# A minibinder against Streptococcus pneumoniae 3-dehydroquinate dehydratase

A lysine stands out among the leucines, isoleucines and valines of a largely helical patch on 3-dehydroquinate dehydratase from Streptococcus pneumoniae. A 63-residue minibinder was modelled against this patch. Binding was never measured, and every structure and outcome here came from computational prediction.

Target sequence: MKLIVSVMPRSLEEAQALDATRYLDADIIEWRADYLPKEAILQVAPAIFEKFAGRELVFTLRTRSEGGEIDLSPEEYIHLIKEVAQLYQPDYIDFEYYSYKDVFEEMLDFPNLVLSYHNFQETPENMMEILSELTILNPKLVKVAVMAHTEQDVLDLMNYTRGFKTLNPEQEYVTISMGKVGKVSRITADVTGSSWSFASLDEVSAPGQISLASMKKIREILDEA

Starting binder sequence: MLELVEFILEVFKDDLDLSTARLLRTAFGLFHQAYGGSEEDYQEAMKYDDDEVKRILGISDDN

Backbone model:
Amino acid sequence: MKLIVSVMPRSLEEAQALDATRYLDADIIEWRADYLPKEAILQVAPAIFEKFAGRELVFTLRTRSEGGEIDLSPEEYIHLIKEVAQLYQPDYIDFEYYSYKDVFEEMLDFPNLVLSYHNFQETPENMMEILSELTILNPKLVKVAVMAHTEQDVLDLMNYTRGFKTLNPEQEYVTISMGKVGKVSRITADVTGSSWSFASLDEVSAPGQISLASMKKIREILDEA
Amino acid sequence: MLELVEFILEVFKDDLDLSTARLLRTAFGLFHQAYGGSEEDYQEAMKYDDDEVKRILGISDDN
């Protein structure tokens, strides 16, 4: 499994103060650019891409409707994505497929999309349909993160992930059961076929988070088996 | 297998309840299928029911 850690600077000063050496145990760095005002994102981008030069990077504008910090019109969303892609060529670009479906046609020539869906309220009854639709689009990676309230919610996500990966071995997936009961889904990537396991750099500050140090140790034990 | 089980139980120690313990047992079964190990080690790790897991970890019953 690949370990991914998010960075969430709220200003140029915070971006400049990031210590890239703290992220050496992560395989992938996700820049959550939505923690900045929309007018500052392109101003801050050079600092991020310089600090993490040589690292595998995800550019993510997580919008408020999908649990993030920024509101963007479809035109603003596409503009920022295209500017960052052209200038800095991140290894992955997160695209909120359902929130911006009306402008998705502008992304058809991008080979490195993470098509994402987030539900902070529940594990939806139509999760199989969501996974099917995103899989048919065949992006670089399909990402689904949904709130789990029950054991069954977590088991359903794990079973769907295994099923979809088995039937589509060339498609990459990341699936997450969010919430306290969903914490188990953060360590099961290697047995469900999920490609990335998210970890926190800081000590766990919210239910369901697992530290980078703990995730690294889990991976080391699994690799020795 | 047992090293993995012990470390994961430590990682989950402060969040462990019956639902999490049941999900972890499912995950351990999947890890055993994928990575193997001696059947004896697997059966030893899996013989603990919900009450035994809570008792061994010294964690209060949240269920």

That lysine, the target's Lys183, formed a salt bridge with the binder's Asp15, and the binder's first two helices lay across the surrounding surface. A script chose the changes, and each variant was built on and compared with the working design, the best one up to that point. Changed residues always belong to the binder.

## Phe12 to Met and Arg22 to His

Phe12, in helix 1, rested on the target's Lys183, Val184 and Ile187, while Arg22, in helix 2, formed a salt bridge with target Glu151. Judged against the working design, this variant's predicted hold was far looser, and it could not be placed reliably on the target. Methionine lacks the ring's broad face and histidine is mostly uncharged, so either change could have been responsible.

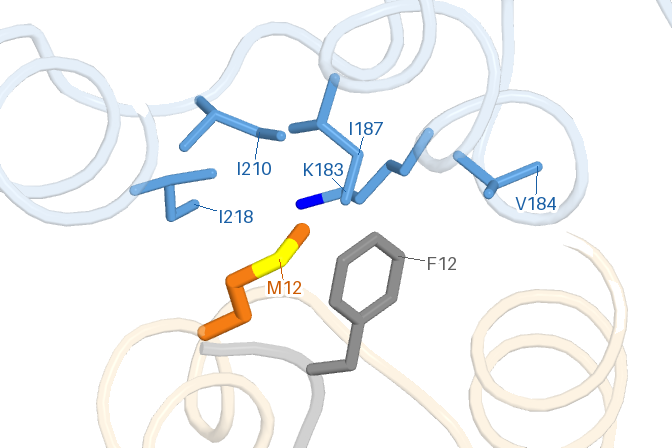
Phe12 to Met beside target Lys183, Val184 and Ile187, with the old side chain in gray, the new one in orange and target residues in blue. Each close-up shows one of several predicted models, with close polar atoms joined by dashes; the discussion ignores those that don't recur across predictions.

## Glu3 to Asp

Glu3, in helix 1, lay against the target's Ile221, close to the like charge of Glu224. Predicted binding after the change was greatly reduced, and no dependable pose emerged. Aspartate keeps the charge on a shorter arm, which may have meant less packing on Ile221 and less freedom to avoid Glu224.

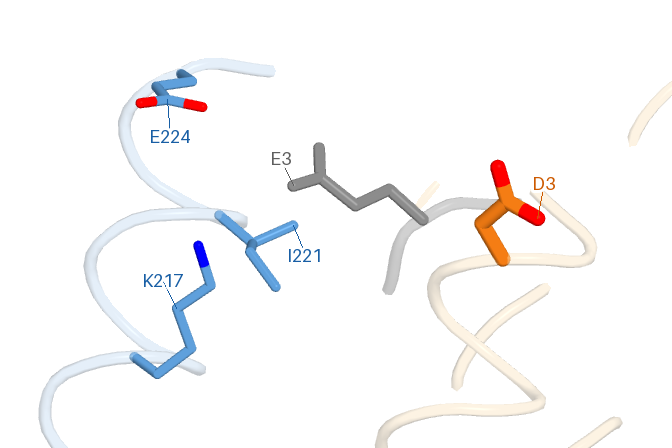
Glu3 to Asp, laid onto the earlier design's pose, near target Lys217, Ile221 and Glu224.

## Phe12 to Tyr and Ser19 to Asp

Phe12 covered the target's Lys183, Val184 and Ile187, and Ser19, in helix 2, touched target Glu151. The pair was likely a major setback, with the model unsure where the binder sat. Tyrosine may have pushed a hydroxyl into greasy surroundings, or aspartate may have repelled Glu151; the two effects were not separated.

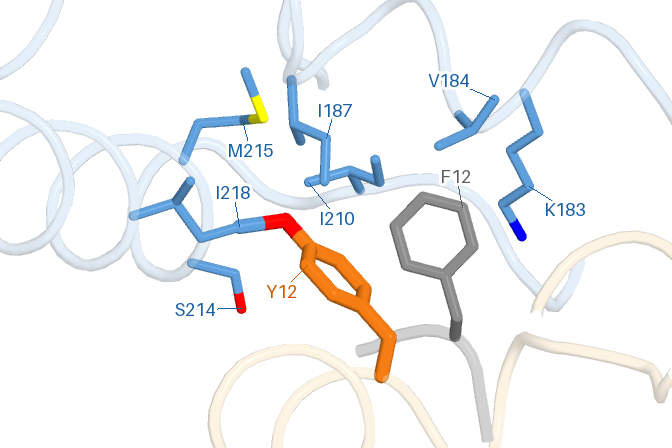
Phe12 to Tyr among target Lys183, Val184, Ile187, Ile210 and Ile218.

## Asp15 to Glu and Leu24 to Tyr

Asp15, in helix 1, paired with the target's Lys183, and Leu24, in helix 2, leaned on target Val184. The variant's computed grip was much weaker than the working design's, and its position was uncertain. A longer acid could have misaligned the salt bridge, or the bulky tyrosine could have crowded the interface.

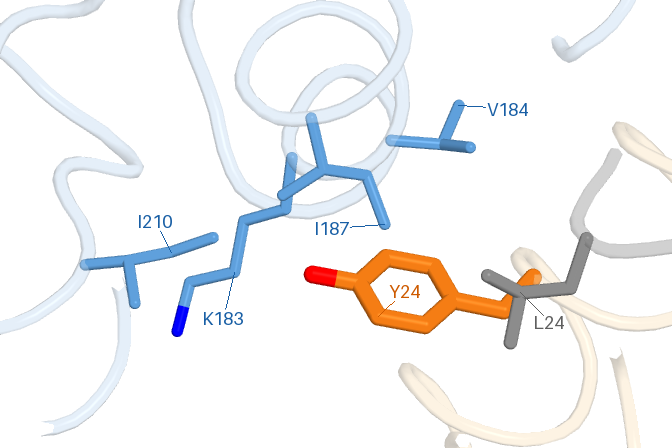
Leu24 to Tyr near target Lys183, Val184, Ile187 and Ile210.

## Thr20 to Ile and Leu30 to Met

Both positions lay in helix 2, where Thr20 only grazed the target's Val184 and Leu30 sat against Val191. Predicted binding after these changes improved, and the variant became the working design. Ile20 packed against target Lys180 and Val181, while Met30 kept the Val191 contact. Isoleucine plausibly suited the valine and the lysine's hydrocarbon stem, and flexible methionine may have fitted more closely, but neither can be credited alone.

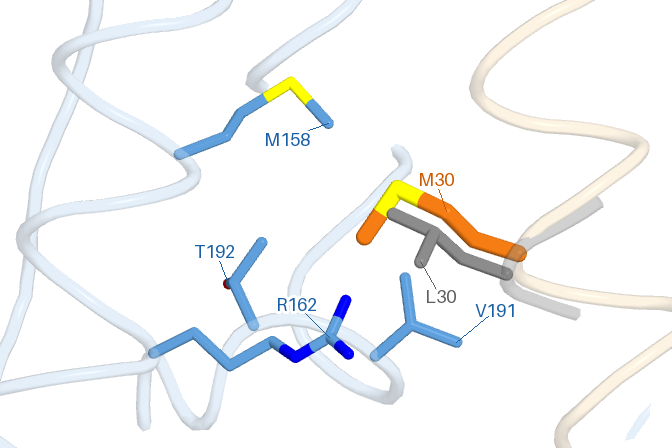
Leu30 to Met beside target Met158, Arg162, Val191 and Thr192.

## Ile8 to Val

Ile8, in helix 1, touched the target's Ile187 and Ile218. The change was likely an improvement in the model, and it was carried forward. Valine reached the same isoleucines with one carbon fewer. The contacts did not explain the gain, although a smaller side chain may have let the helix settle more comfortably.

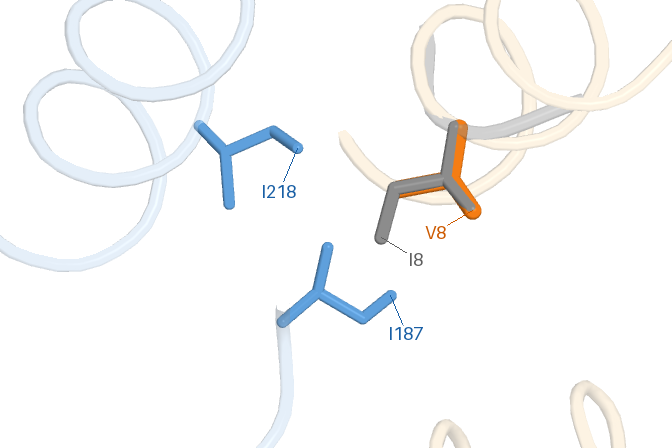
Ile8 to Val next to target Ile187 and Ile218.

## Glu3 to Ala and Ser19 to Val

Glu3 now formed a salt bridge with the target's Lys217 as well as touching Ile221, and Ser19 still met Glu151. Compared with the working design, the predicted hold was far looser, with no trustworthy placement. Alanine cannot pair with Lys217, and valine offers Glu151 no hydroxyl. The earlier aspartate result suggested that position 3 needed glutamate's reach, but the blame here could have been shared.

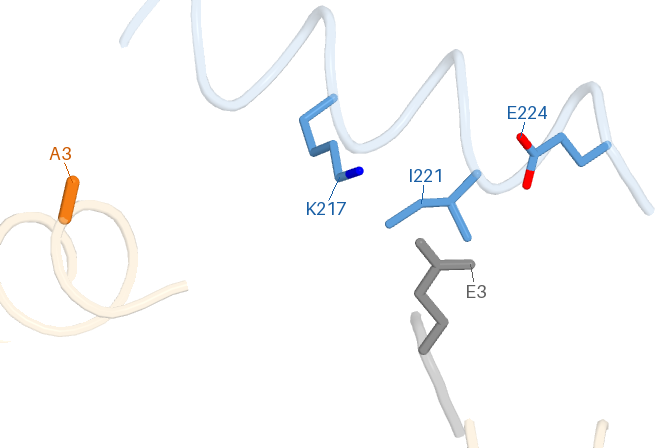
Glu3 to Ala, laid onto the earlier design's pose, near target Lys217, Ile221 and Glu224.

## Thr26 to Ile

Thr26, in helix 2, just brushed the target's Leu155. Modelled binding after the change fell sharply. Ile26 did pack against Leu155, but the binder's Arg22 lost its packing on target Glu151. The larger side chain may have disturbed that neighbor one helical turn away, at a cost greater than the new contact was worth.

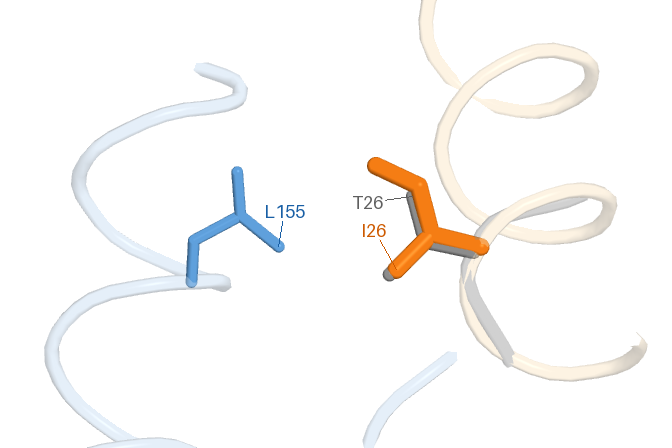
Thr26 to Ile beside target Leu155.

## Ser38 to Ala

Ser38 sat in a loop and had no lasting contact with the target. The change was predicted to be a setback. Alanine also stayed clear of the target, so any cause was probably internal, perhaps the loss of a hydroxyl that steadied the loop.

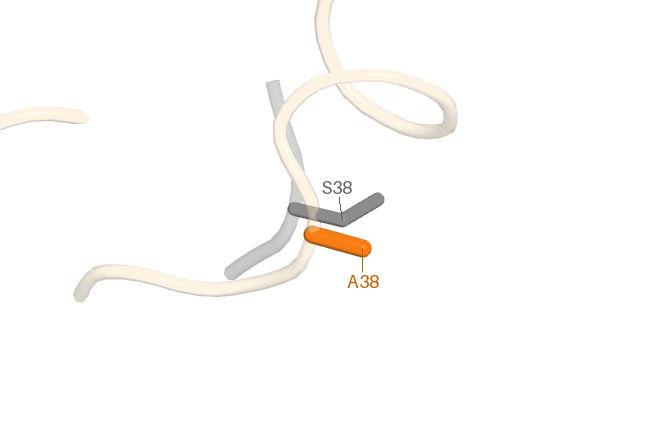
Ser38 to Ala, with no target residue close enough to be drawn.

## Gln43 to Glu

Gln43, in helix 3, lay away from the interface. The variant's computed hold was looser than the working design's. Glutamate made no steady contact either, leaving the result unexplained, though extra negative charge may have been unwelcome in an already acidic helix.

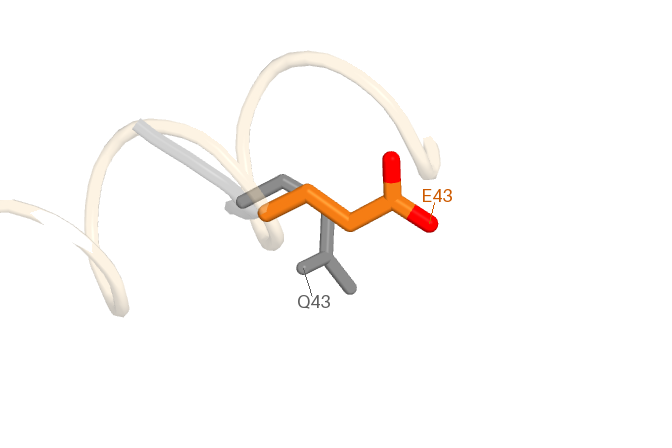
Gln43 to Glu, with no target residue within drawing range.

## Gly29 to Lys

Gly29 belonged to helix 2 but did not consistently touch the target. Predicted binding after the change was reduced. Lysine generally suits a helix better than glycine does, yet it found no partner on the target, and the contacts offered no reason for the decline.

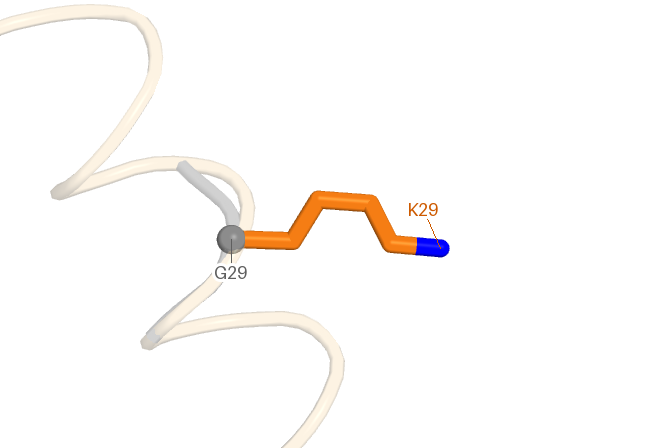
Gly29 to Lys, with no target residue near enough to show.

## Ala27 to Ile

Ala27, in helix 2, made only glancing contact with the target's Val184 and Thr188. The change was likely a step backward for predicted binding. Ile27 packed against both residues and Met158, but the binder's Phe12 lost contact with target Ile187. Filling this space may have wedged the partners apart elsewhere.

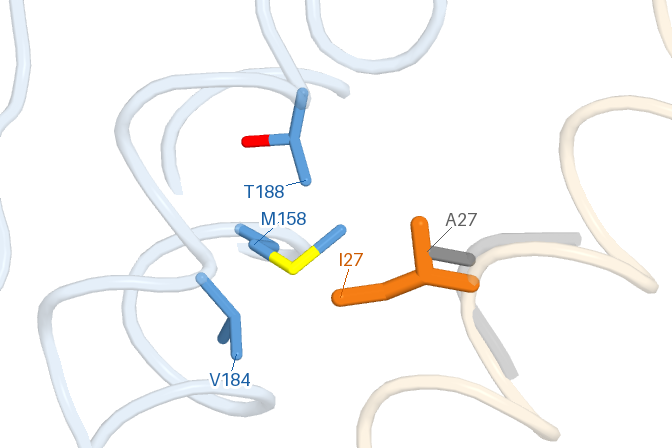
Ala27 to Ile among target Met158, Val184 and Thr188.

## Tyr35 to Leu

Tyr35, in helix 2, hydrogen-bonded to the target's Asp190 and lay against Leu222 and Ala225. Relative to the working design, the modelled grip was weaker. Leucine retained only the Ala225 contact. It has neither a hydrogen-bonding group nor a broad ring, and either absence might have mattered.

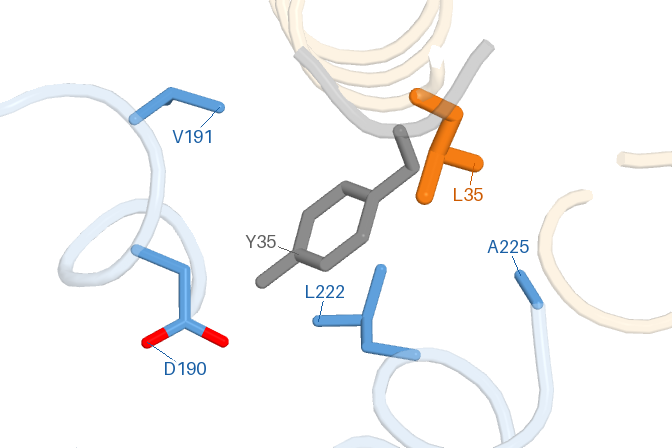
Tyr35 to Leu near target Asp190, Val191, Leu222 and Ala225.

## Tyr35 to Trp

This change again replaced the tyrosine that bridged the target's Asp190, Leu222 and Ala225. Predicted binding was about the same, and the working design kept tyrosine. Tryptophan only skimmed Leu222 and Ala225 and made no hydrogen bond to Asp190. That bond therefore seemed dispensable. Set beside leucine, the result suggested that aromatic bulk mattered more, although such light contacts did not show how.

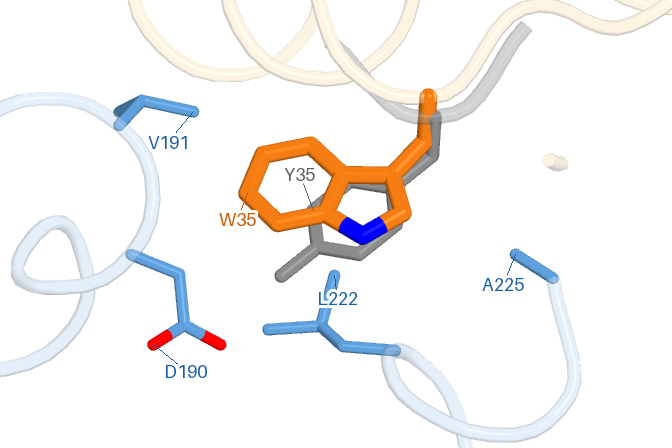
Tyr35 to Trp near target Asp190, Val191, Leu222 and Ala225.

## Met30 to Thr

Met30 by now rested on the target's Met158 as well as Val191. The change was likely a severe setback, and the model found no convincing pose. Leucine and methionine had both been accommodated here, so threonine was probably too short and polar to cover this hydrophobic spot.

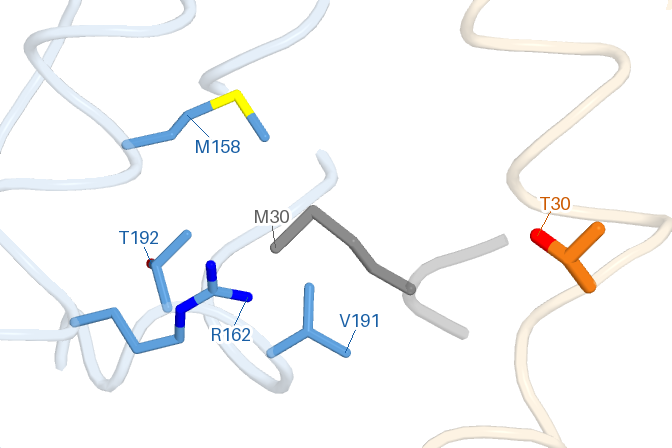
Met30 to Thr, laid onto the earlier design's pose, near target Met158, Arg162 and Val191.

## Phe12 to Thr and Phe31 to His

Phe12 touched the target's Lys183, Val184, Ile187 and Ile210, while Phe31, in helix 2, lay on Val191 and Leu222. The predicted hold was far looser than the working design's, and the binding position was unresolved. Both changes put smaller, more polar groups against mostly nonpolar surface, and either could have undone the fit.

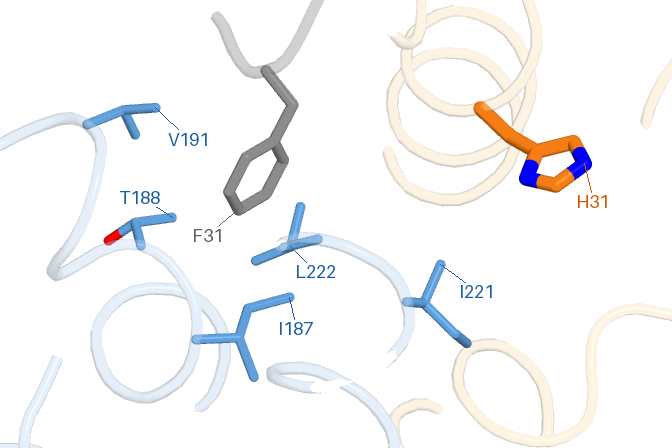
Phe31 to His, laid onto the earlier design's pose, among target Ile187, Val191, Ile221 and Leu222.

## Asp49 to Phe

Asp49, in helix 3, had no persistent contact with the target. Computed binding after the change improved, and the variant became the working design. Phe49 did not engage the target either, but the binder's Val11 gained a backbone hydrogen bond to target Lys183. The effect was presumably indirect, perhaps through altered packing or reduced charge repulsion within the binder.

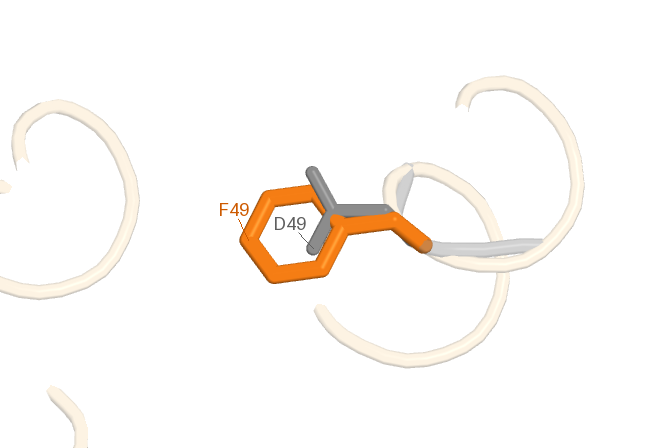
Asp49 to Phe, with no target residue close enough to appear.

## Leu24 to Phe

Leu24 rested against the target's Val184. The change was likely a setback in the model. Phe24 added Ile187 to that contact, the binder's Asp15 gained packing on target Lys183, and its Leu23 reached Val181. However, the binder's Val8 lost target Ile218, and Val11 lost both Ile210 and the hydrogen bond to Lys183. The ring may have displaced helix 1, which would also fit the poor result for the variant carrying Tyr24.

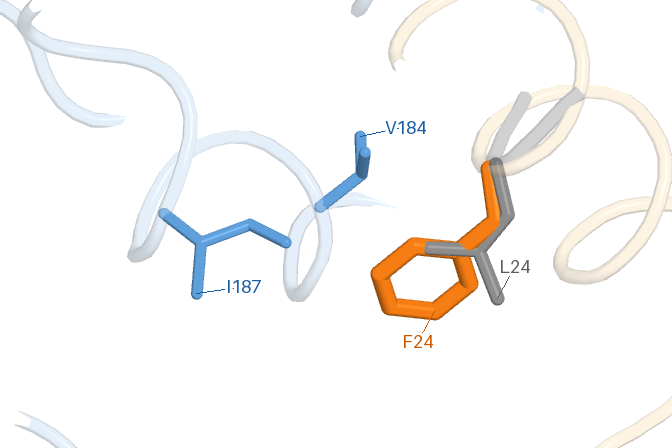
Leu24 to Phe beside target Val184 and Ile187.

## The resulting design

The best design combined Ile8 to Val, Thr20 to Ile, Leu30 to Met and Asp49 to Phe. It was predicted to bind far better than the starting design, with a confidently modelled interface.

Final binder sequence: MLELVEFVLEVFKDDLDLSIARLLRTAFGMFHQAYGGSEEDYQEAMKYFDDEVKRILGISDDN

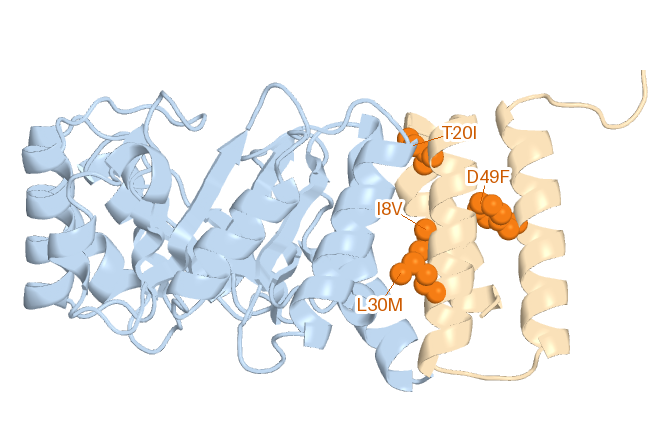
The whole final complex, with the target in pale blue, the binder in pale orange and the side chains that differ from the start as orange spheres.

## What the target wants from a binder

The predictions favored a closely fitted hydrophobic face. On binder helix 1, Leu4, Phe7, Val8, Val11 and Phe12 covered the target's Ile187, Ile210, Ile218, Ile221 and Leu222. On helix 2, Ile20, Leu23, Leu24, Met30 and Phe31 covered the stretch from Leu155 and Val181 to Val191. Position 8 preferred valine to isoleucine, position 30 a long nonpolar side chain, and position 35 a large aromatic one. Every variant lacking Phe12 fared badly, though each carried another change too.

Around that face, the favored design matched the target's charges: binder Glu3 with Lys217, Asp15 with Lys183, and Arg22 and Ser19 with Glu151. Only Glu3 was changed alone, and there glutamate's length appeared to matter.

The models argued against shortening Glu3, putting a small polar residue at position 30, or adding bulk at positions 24, 26 and 27, where new contacts came at the expense of existing ones. Positions away from the target also shifted predicted binding, with Phe49 favored and Gly29, Ser38 and Gln43 preferred to the replacements tried.